Client: The target is a lipocalin-like domain-containing protein from Saprospirales, possibly just one domain of it: MIMKYQLILLALIALSSCQKANDKNPMLYGKWQGTEWLIMDKPSDIDASQVHFEFKEEGAYSASFGSQNQSGIWRTDKDKLYTTETGKQEIMVKLLKVDAAVLEFEMNRGGQKEILKLAKQ

The starting nanobody, numbered sequentially along its chain, is: QVQLVESGGGLVQPGGSLRLSCAASGSSLLIDIMGWYRQAPGEQRESVASMARDGTANYADSVKGRFTISRDNAKNTVALQMNSLKPEDTAVYYCHALVEIIGFVLDYWGQGTQVTVSS

The two are predicted to dock like this:
Amino acid sequence: MIMKYQLILLALIALSSCQKANDKNPMLYGKWQGTEWLIMDKPSDIDASQVHFEFKEEGAYSASFGSQNQSGIWRTDKDKLYTTETGKQEIMVKLLKVDAAVLEFEMNRGGQKEILKLAKQ
Amino acid sequence: QVQLVESGGGLVQPGGSLRLSCAASGSSLLIDIMGWYRQAPGEQRESVASMARDGTANYADSVKGRFTISRDNAKNTVALQMNSLKPEDTAVYYCHALVEIIGFVLDYWGQGTQVTVSS
């Protein structure tokens, strides 16, 4: 009984959040392919072209890295992009650049600054 | 790409010892897990030992007490001390590195080094 009502409440909250997320940063809408991956501001040997993202207006996203795939929901808050893969915890990246052609994510992994650059498809 | 270079394989008699070493070269990429897999002819590749950055190690049951994994995070190197070797330890041993980044899991593999335990 109680678990049934909790599931209904969570579903309603999720639907409302998806609707609100669609209005945050429309420059991200569409498909993106990686172009360069920097580690500590230097080119790396990571093949960024294997990375793809798609951000949809309804707040869904999909992404791939080679044969690996993920999908879930996304939202922005100012210069921060949040993604939540279905069944997993939310992660945040900093948006260094967002325009009609270019998207740049900044990440910190174990104290190392990393930047993934992407181009609009 | 991260390149993993193994060394230390060879031919040894039962009861002998070998030490495998592996270095990640060509990148300062932070590696989450380093370890060793092995594959005998006609068999599937199996995990032997692995170590996370915090030093937590995991071993296959068949090697516990005989093999010891160690890792140097600053050098991105991993080693496997193999003692009390048995003929069933004969296999190609592969260095493995795992990187978790933006929710993806990237696996890097060495070319392999042959370990042969035979009298």
């Amino acid at each position: 009984m109680i678990m049934k009502y909790q599931l209904i409440l969570l579903a309603l909250i999720a639907l409302s959040s998806c609707q609100k997320a669609n209005d945050k940063n429309p420059m991200l809408y569409g498909k993106w392919q990686g172009t360069e991956w920097l580690i500590m501001d230097k080119p790396s040997d990571i093949d960024a072209s294997q990375v793809h993202f798609e951000f949809k207006e309804e707040g869904a996203y999909s992404a791939s890295f080679g044969s690996q795939n993920q999908s879930g929901i996304w939202r922005t808050d100012k210069d921060k992009l949040y993604t939540t893969e279905t069944g997993k915890q939310e992660i945040m990246v900093k948006l260094l650049k967002v325009d009609a052609a270019v998207l740049e994510f900044e990440m910190n992994r174990g104290g190392q600054k990393e930047i993934l650059k992407l181009a609009k498809q | 790409q991260v390149q993993l270079v193994e060394s230390g394989g060879g031919l040894v008699q039962p009861g002998g010892s070998l030490r495998l070493s592996c270095a990640a070269s060509g990148s300062s990429l932070l590696i989450d897990i380093m370890g060793w897999y092995r594959q005998a002819p006609g068999e599937q590749r199996e995990s032997v030992a692995s170590m996370a950055r915090d030093g937590t190690a995991n071993y296959a049951d068949s090697v516990k007490g005989r093999f010891t994994i160690s890792r140097d995070n600053a050098k991105n190197t991993v080693a496997l001390q193999m003692n009390s070797l048995k003929p069933e330890d004969t296999a190609v041993y592969y260095c493995h590195a795992l990187v978790e980044i933006i929710g993806f899991v990237l696996d890097y593999w060495g070319q392999g080094t042959q370990v042969t335990v035979s009298s």

The structures and binding effects here are all predictions from computer models, not measurements.

Suppose V99Q were present in CDR3. Would this nanobody become a poorer binder?

Consultant: Yes, a poorer one is predicted. V99 only grazes the target's R109, yet the glutamine mutant has no reliable docked structure. So slight a contact doesn't explain that; perhaps valine supports the loop's shape. The starting design remains the baseline.

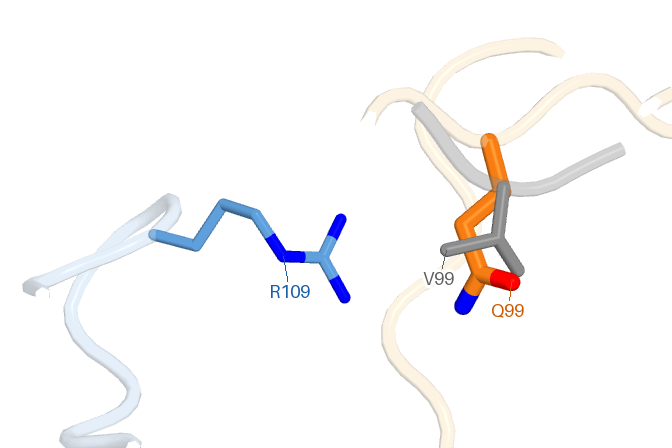
V99Q near the target's R109, with the old side chain gray, the new one orange and target residues blue. The close-ups each come from a single predicted structure, whose polar contacts are dashed; the text counts only contacts that most of the models share.

Client: Is binding impaired by E100Q, next along CDR3?

Consultant: Yes, it's predicted to be impaired. The backbone of E100 hydrogen-bonds to the target's R109, which glutamine merely brushes. The binder's I102 and F104 also lose touch with target W37 and Q68, respectively, suggesting that the disturbance spreads along the loop. The baseline stays.

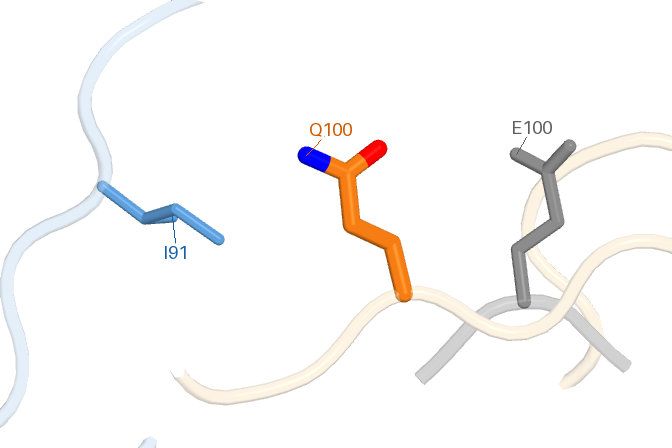
E100Q beside the target's I91.

Client: If E100V went into the binder, would the complex be more or less stable?

Consultant: More stable, by prediction, so this becomes the baseline. Valine keeps the backbone bond to target R109 and adds a nonpolar contact with I91. The pose shifts too: binder I102 trades target W37, F53 and Q70 for T83 and I91, while binder L29 reaches W37. The gain may come from this rearrangement as well as from valine itself.

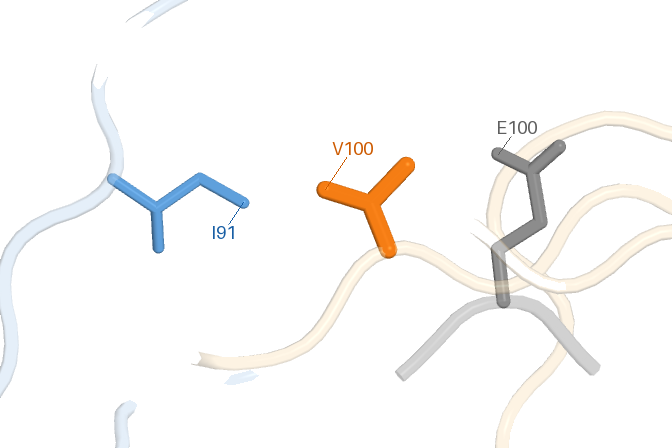
E100V with the target's I91.

Client: How would G103R, in CDR3, change the interaction?

Consultant: It would weaken it greatly, according to the model. Glycine's backbone hydrogen-bonds to target Y61 and T83. Arginine instead bonds to the backbone of T83 and Q89, lies against K88 and I91, and forms a salt bridge with E85. However, the pose moves, separating binder S28 from target D45 and binder L29 from W37. Accommodating the long, charged side chain apparently costs more than its bonds repay, and it isn't kept.

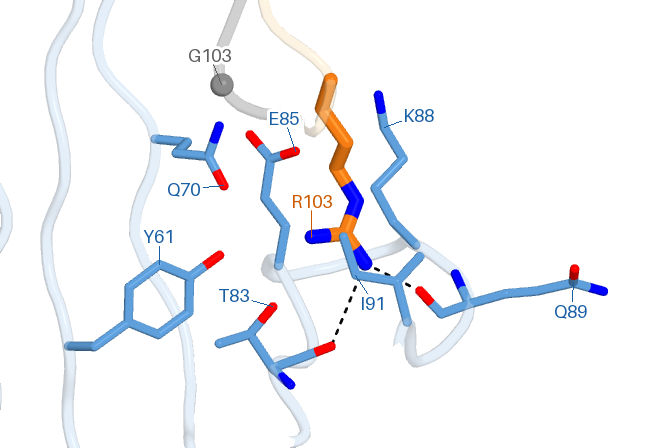
G103R among target Y61, Q70, T83, E85, K88, Q89 and I91, with the old binder laid onto the new pose.

Client: Weaker or stronger: the binder with S28N in CDR1, plus V100E and I102P?

Consultant: Much weaker, as modelled, so the baseline holds. Asparagine loses serine's hydrogen bonds to target D45, and glutamate gives up valine's contact with I91. Isoleucine 102 rests against target L81, T83, I91, V93 and F105, whereas proline reaches only V93 and M107. Any of these losses could contribute.

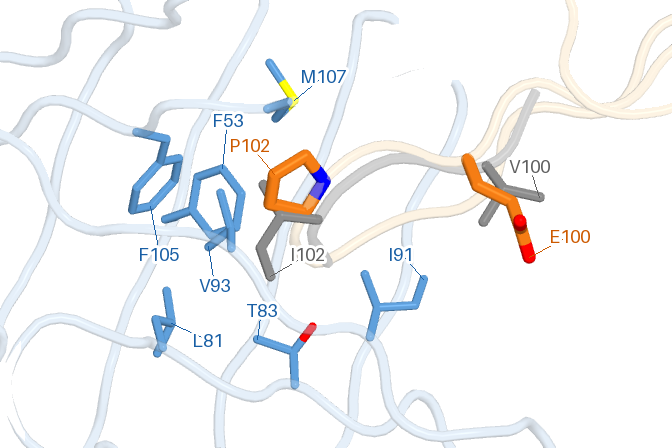
I102P and V100E near target F53, L81, T83, I91, V93, F105 and M107.

Client: Do V100L, I101L and Y108F, all in CDR3, give the target a stronger partner than the baseline?

Consultant: No, the prediction is an equivalent one. Leucine 100 keeps the backbone bond to target R109 but loses I91. Leucine 101 meets target W37 and R109 just as isoleucine does, and binder position 108 hardly engages the target either way. These conservative substitutions seem tolerated together, but aren't carried forward.

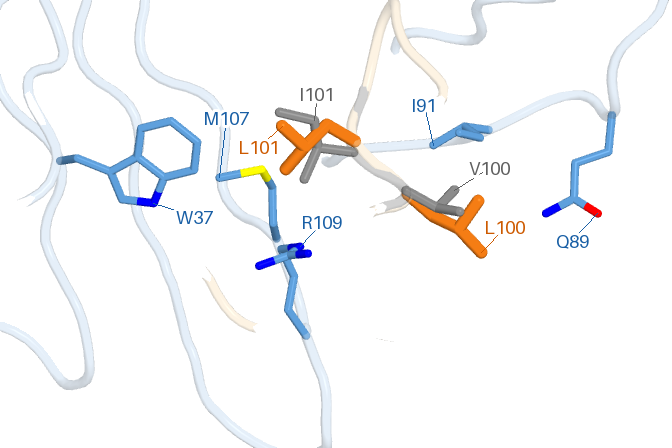
I101L and V100L near target W37, Q89, I91, M107 and R109.

Client: Suppose L106A were present in CDR3. Would the binder be poorer?

Consultant: Yes, far poorer in the prediction. Leucine lies against target F65 and Q68, and with alanine the model finds no convincing binding arrangement. A methyl group is probably too short to cover that aromatic ring. The baseline keeps L106.

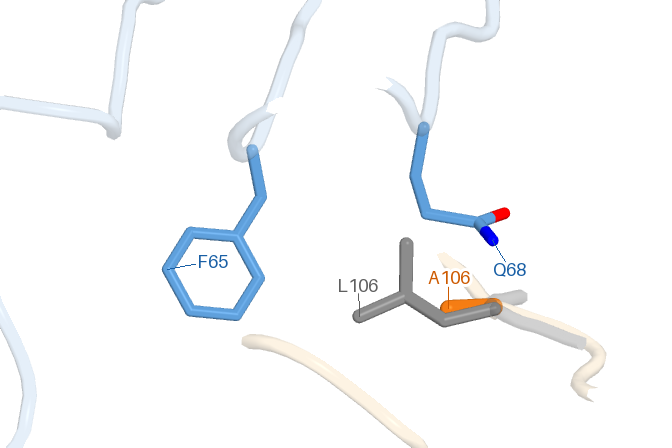
L106A facing the target's F65 and Q68.

Client: Is binding impaired by I102F together with F104L, both in CDR3?

Consultant: Not at all; it's predicted to be enhanced, and both enter the baseline. Phenylalanine 102 leaves isoleucine's site around target L81, T83 and I91 to meet W37, F105, M107 and the E114–L116 strand, largely nonpolar surroundings that suit a ring. Meanwhile, binder position 104 goes from broad contact, including target V51, F53, F65 and Q70, to F53 alone. Moving the bulk along the loop may improve its fit, but neither substitution can be credited separately.

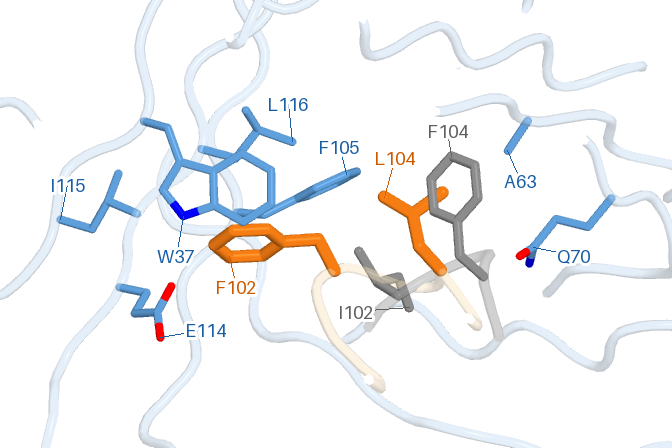
I102F and F104L with target W37, A63, Q70, F105, E114, I115 and L116.

Client: With L104I, would the complex be more or less stable?

Consultant: The model says less stable, so leucine stays. Isoleucine retains target F53 and adds Q70, so the contacts don't explain the drop. Branching close to the backbone may suit this part of the loop less well.

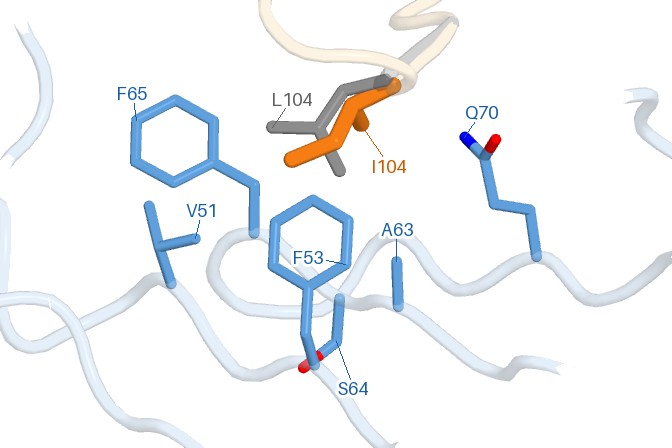
L104I near target V51, F53, A63, S64, F65 and Q70.

Client: How would G103W change the interaction?

Consultant: It's expected to weaken it severely. In the current baseline, glycine's backbone hydrogen-bonds to target Q70; with tryptophan, no dependable pose emerges. The rigid double ring may be too large to fit, and it isn't adopted.

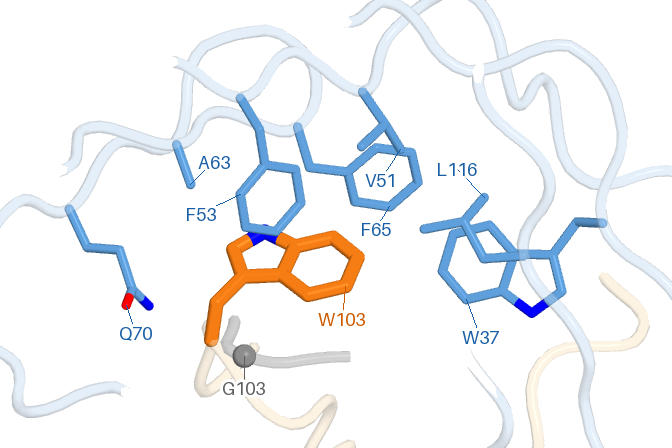
G103W with target W37, V51, F53, A63, F65, Q70 and L116.

Client: Weaker or stronger: the binder with L104Y?

Consultant: Far weaker, by prediction. Leucine touches target F53, while the tyrosine mutant can't be placed with confidence. Earlier designs accommodate phenylalanine here, so a ring as such isn't excluded. The trouble may be the hydroxyl, or a lack of room now that binder position 102 is also aromatic. The baseline is unchanged.

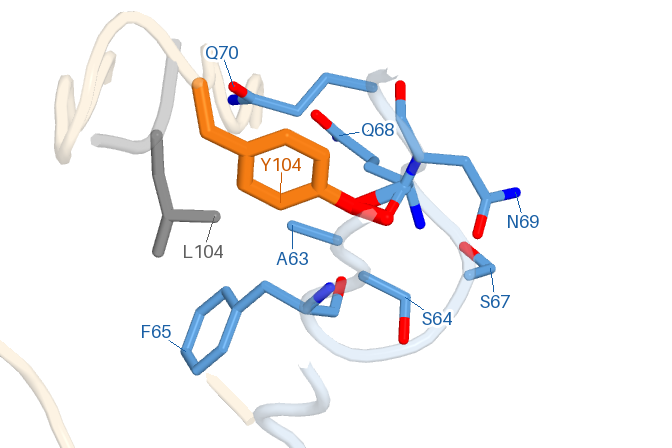
L104Y near target A63, S64, F65, S67, Q68, N69 and Q70.

Client: Does L30I, in CDR1, give the target a stronger partner?

Consultant: No, an equivalent one is predicted. Both residues lean on target R109 and hydrogen-bond to it through their backbone, which may be why the side chain's branching matters little. Isoleucine's added contact with target Q112 brings no clear benefit, so L30 remains.

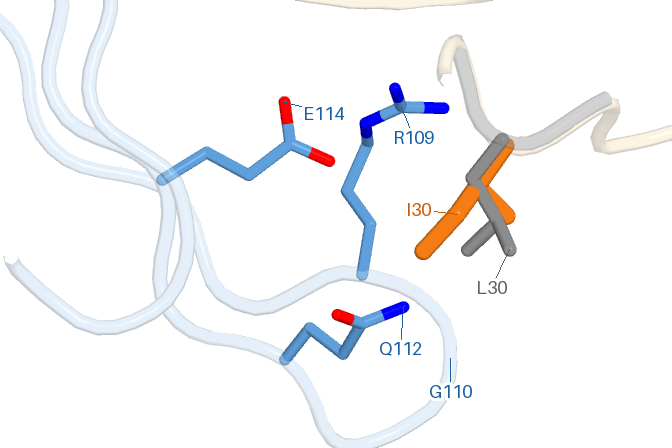
L30I beside target R109, G110, Q112 and E114.

Client: Suppose S27Y and L29D were present in CDR1, along with F102L. Would the binder be poorer?

Consultant: Yes, the model makes it much poorer and offers no trustworthy complex. S27 only skims target D45 and I46, but L29 nestles against W37 and I46, where a charge would probably be unwelcome. Leucine 102 would also fill less of phenylalanine's pocket. The blame can't be apportioned, and all are dropped.

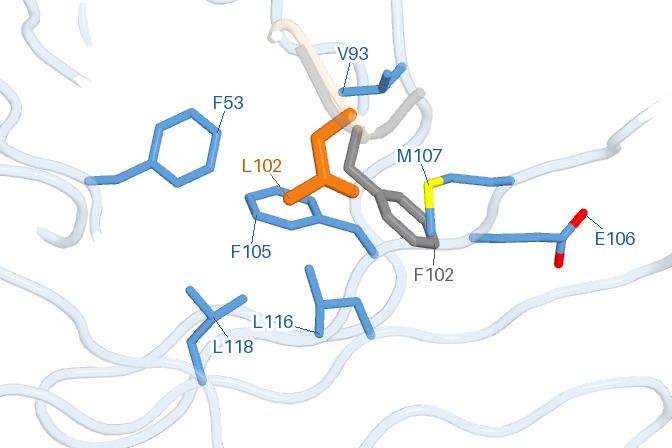
F102L near target F53, V93, F105, E106, M107, L116 and L118.

Client: Is binding impaired by F102Y?

Consultant: Yes, impaired in the prediction. Tyrosine keeps phenylalanine's neighbors and adds hydrogen bonds to the target backbone at E114, I115 and L116. But binder G103 loses its bond to target Q70, and binder I101 loses E114, although other contacts appear. The new bonds may not repay burying a hydroxyl and adjusting the loop. The baseline retains F102.

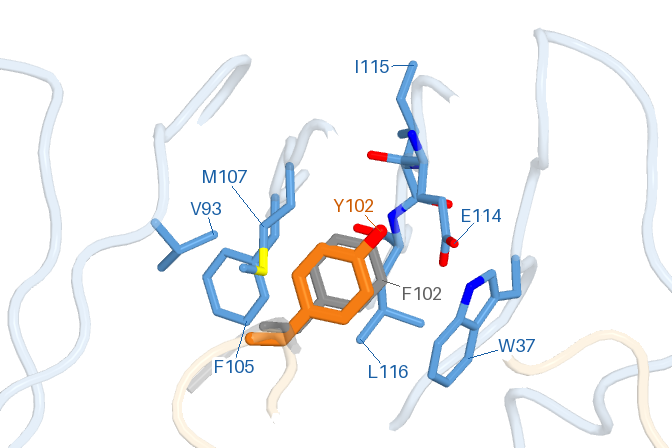
F102Y among target W37, V93, F105, M107, E114, I115 and L116.

Client: If G103L went in, would the complex be more or less stable?

Consultant: More stable, as computed, making this the new baseline. Leucine preserves glycine's backbone bond to target Q70 and reaches F53, L81, T83, I91, M92 and V93. Binder L104 also gains target V51 and F65, though binder V100 loses I91. Leucine seems to fill a mostly hydrophobic hollow without arginine's charge or tryptophan's bulk.

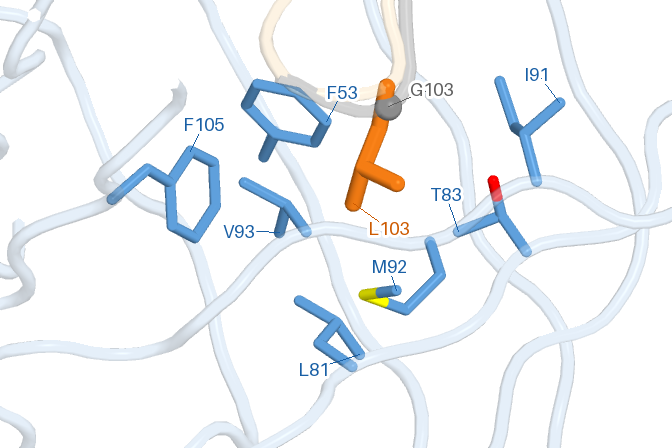
G103L with target F53, L81, T83, I91, M92, V93 and F105.

Client: How would S27R, F102Y and L106P together change the interaction?

Consultant: They're predicted to weaken it sharply, leaving no credible pose. S27 has little target contact to lose, and F102Y is already unfavorable alone in the previous baseline. Proline removes the leucine that covers target F65 and Q68, and may also distort CDR3. Their individual shares are unknown, and none is kept.

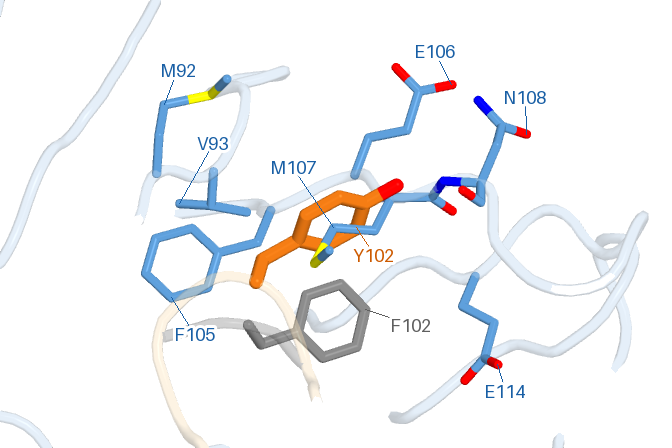
F102Y near target M92, V93, F105, E106, M107, N108 and E114, with the mutant laid onto the earlier design's pose.

Client: Weaker or stronger: the binder with S28G, plus V105I and L106F in CDR3?

Consultant: Much weaker, the model says, so the baseline stands. Isoleucine 105 keeps valine's backbone bond to target Q70 and gains E85, K88 and I91, while phenylalanine 106 retains F65 and Q68. But glycine 28 loses serine's bonds to target D45, binder L29 leaves W37 and I46, and binder D32 loses its salt bridge to R109. Loosening CDR1 plausibly outweighs the CDR3 gains, though no single substitution is isolated.

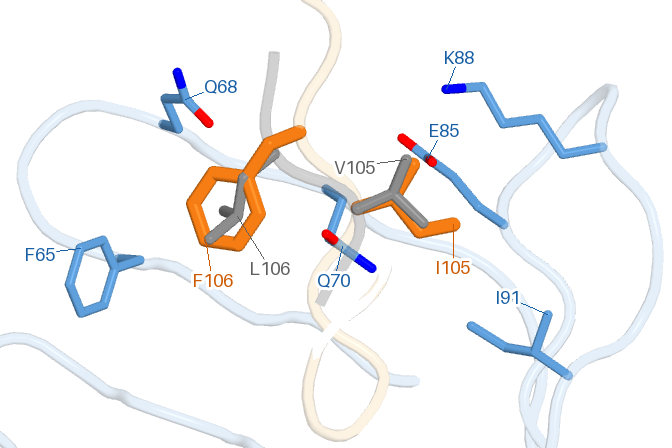
V105I and L106F near target F65, Q68, Q70, E85, K88 and I91.

Client: Do S27Q, I101V and D107H give the target a stronger partner?

Consultant: Yes, a stronger one is predicted, and all join the baseline. In CDR1, glutamine reaches farther than serine, lying against target I46 and hydrogen-bonding to the backbone of D47. In CDR3, valine 101 keeps target W37 and R109 but releases M107 and E114, and histidine 107 preserves aspartate's backbone bond to Q68. Glutamine's new contacts are a possible cause, but the gain belongs to the combination.

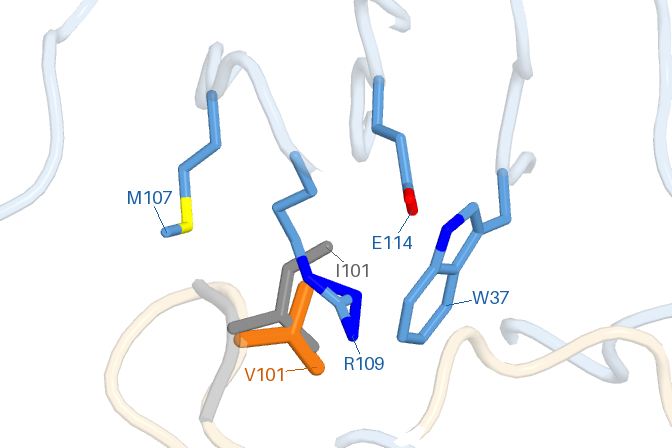
I101V with target W37, M107, R109 and E114.

Client: Suppose L103F were present. Would the binder be poorer?

Consultant: Yes, poorer by prediction. Phenylalanine keeps leucine's hydrophobic neighbors and its backbone bond to target Q70, and even adds Y82. No lost contact explains the result; the ring may crowd a hollow that leucine fits. L103 stays.

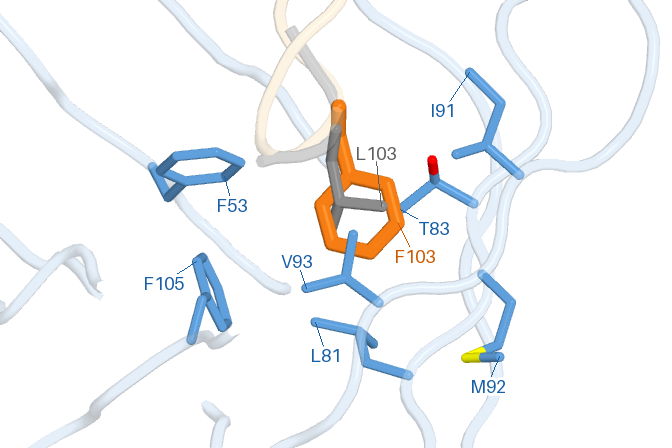
L103F among target F53, L81, T83, I91, M92, V93 and F105.

Client: Which design is best overall?

Consultant: The one carrying S27Q, E100V, I101V, I102F, G103L, F104L and D107H. It's predicted to bind far better than the starting design, with a confidently modelled interface.

Its sequence is: QVQLVESGGGLVQPGGSLRLSCAASGQSLLIDIMGWYRQAPGEQRESVASMARDGTANYADSVKGRFTISRDNAKNTVALQMNSLKPEDTAVYYCHALVVVFLLVLHYWGQGTQVTVSS

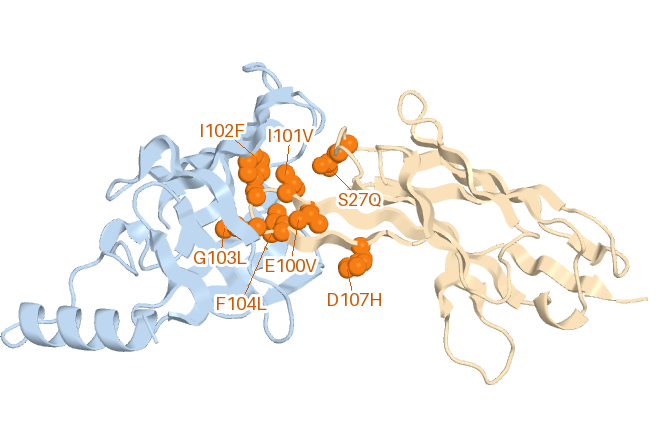
The final complex, with the target pale blue, the binder pale orange and side chains that differ from the start as orange spheres.

Client: What does this target want from a binder?

Consultant: The predictions favor a hydrophobic CDR3 with carefully sized side chains. In the best design, phenylalanine at 102 meets target W37, F105, M107 and L116. Leucine at 103 fills the hollow by target F53, L81, I91 and V93, and leucines at 104 and 106 cover V51, F53 and F65. Small nonpolar residues serve at 99 to 101, while the binder backbone at 103, 105 and 107 bonds to target Q70 and Q68.

In CDR1, they favor keeping Q27 and S28 bonded to the target's D45–D47 loop, L29 against W37 and I46, and L30 and D32 engaged with R109.

They disfavor glutamine at 99 or 100, tyrosine at 102 or 104, arginine or aromatic rings at 103, isoleucine at 104 and alanine at 106. Extra contacts often bring no predicted gain, especially when existing ones are lost elsewhere.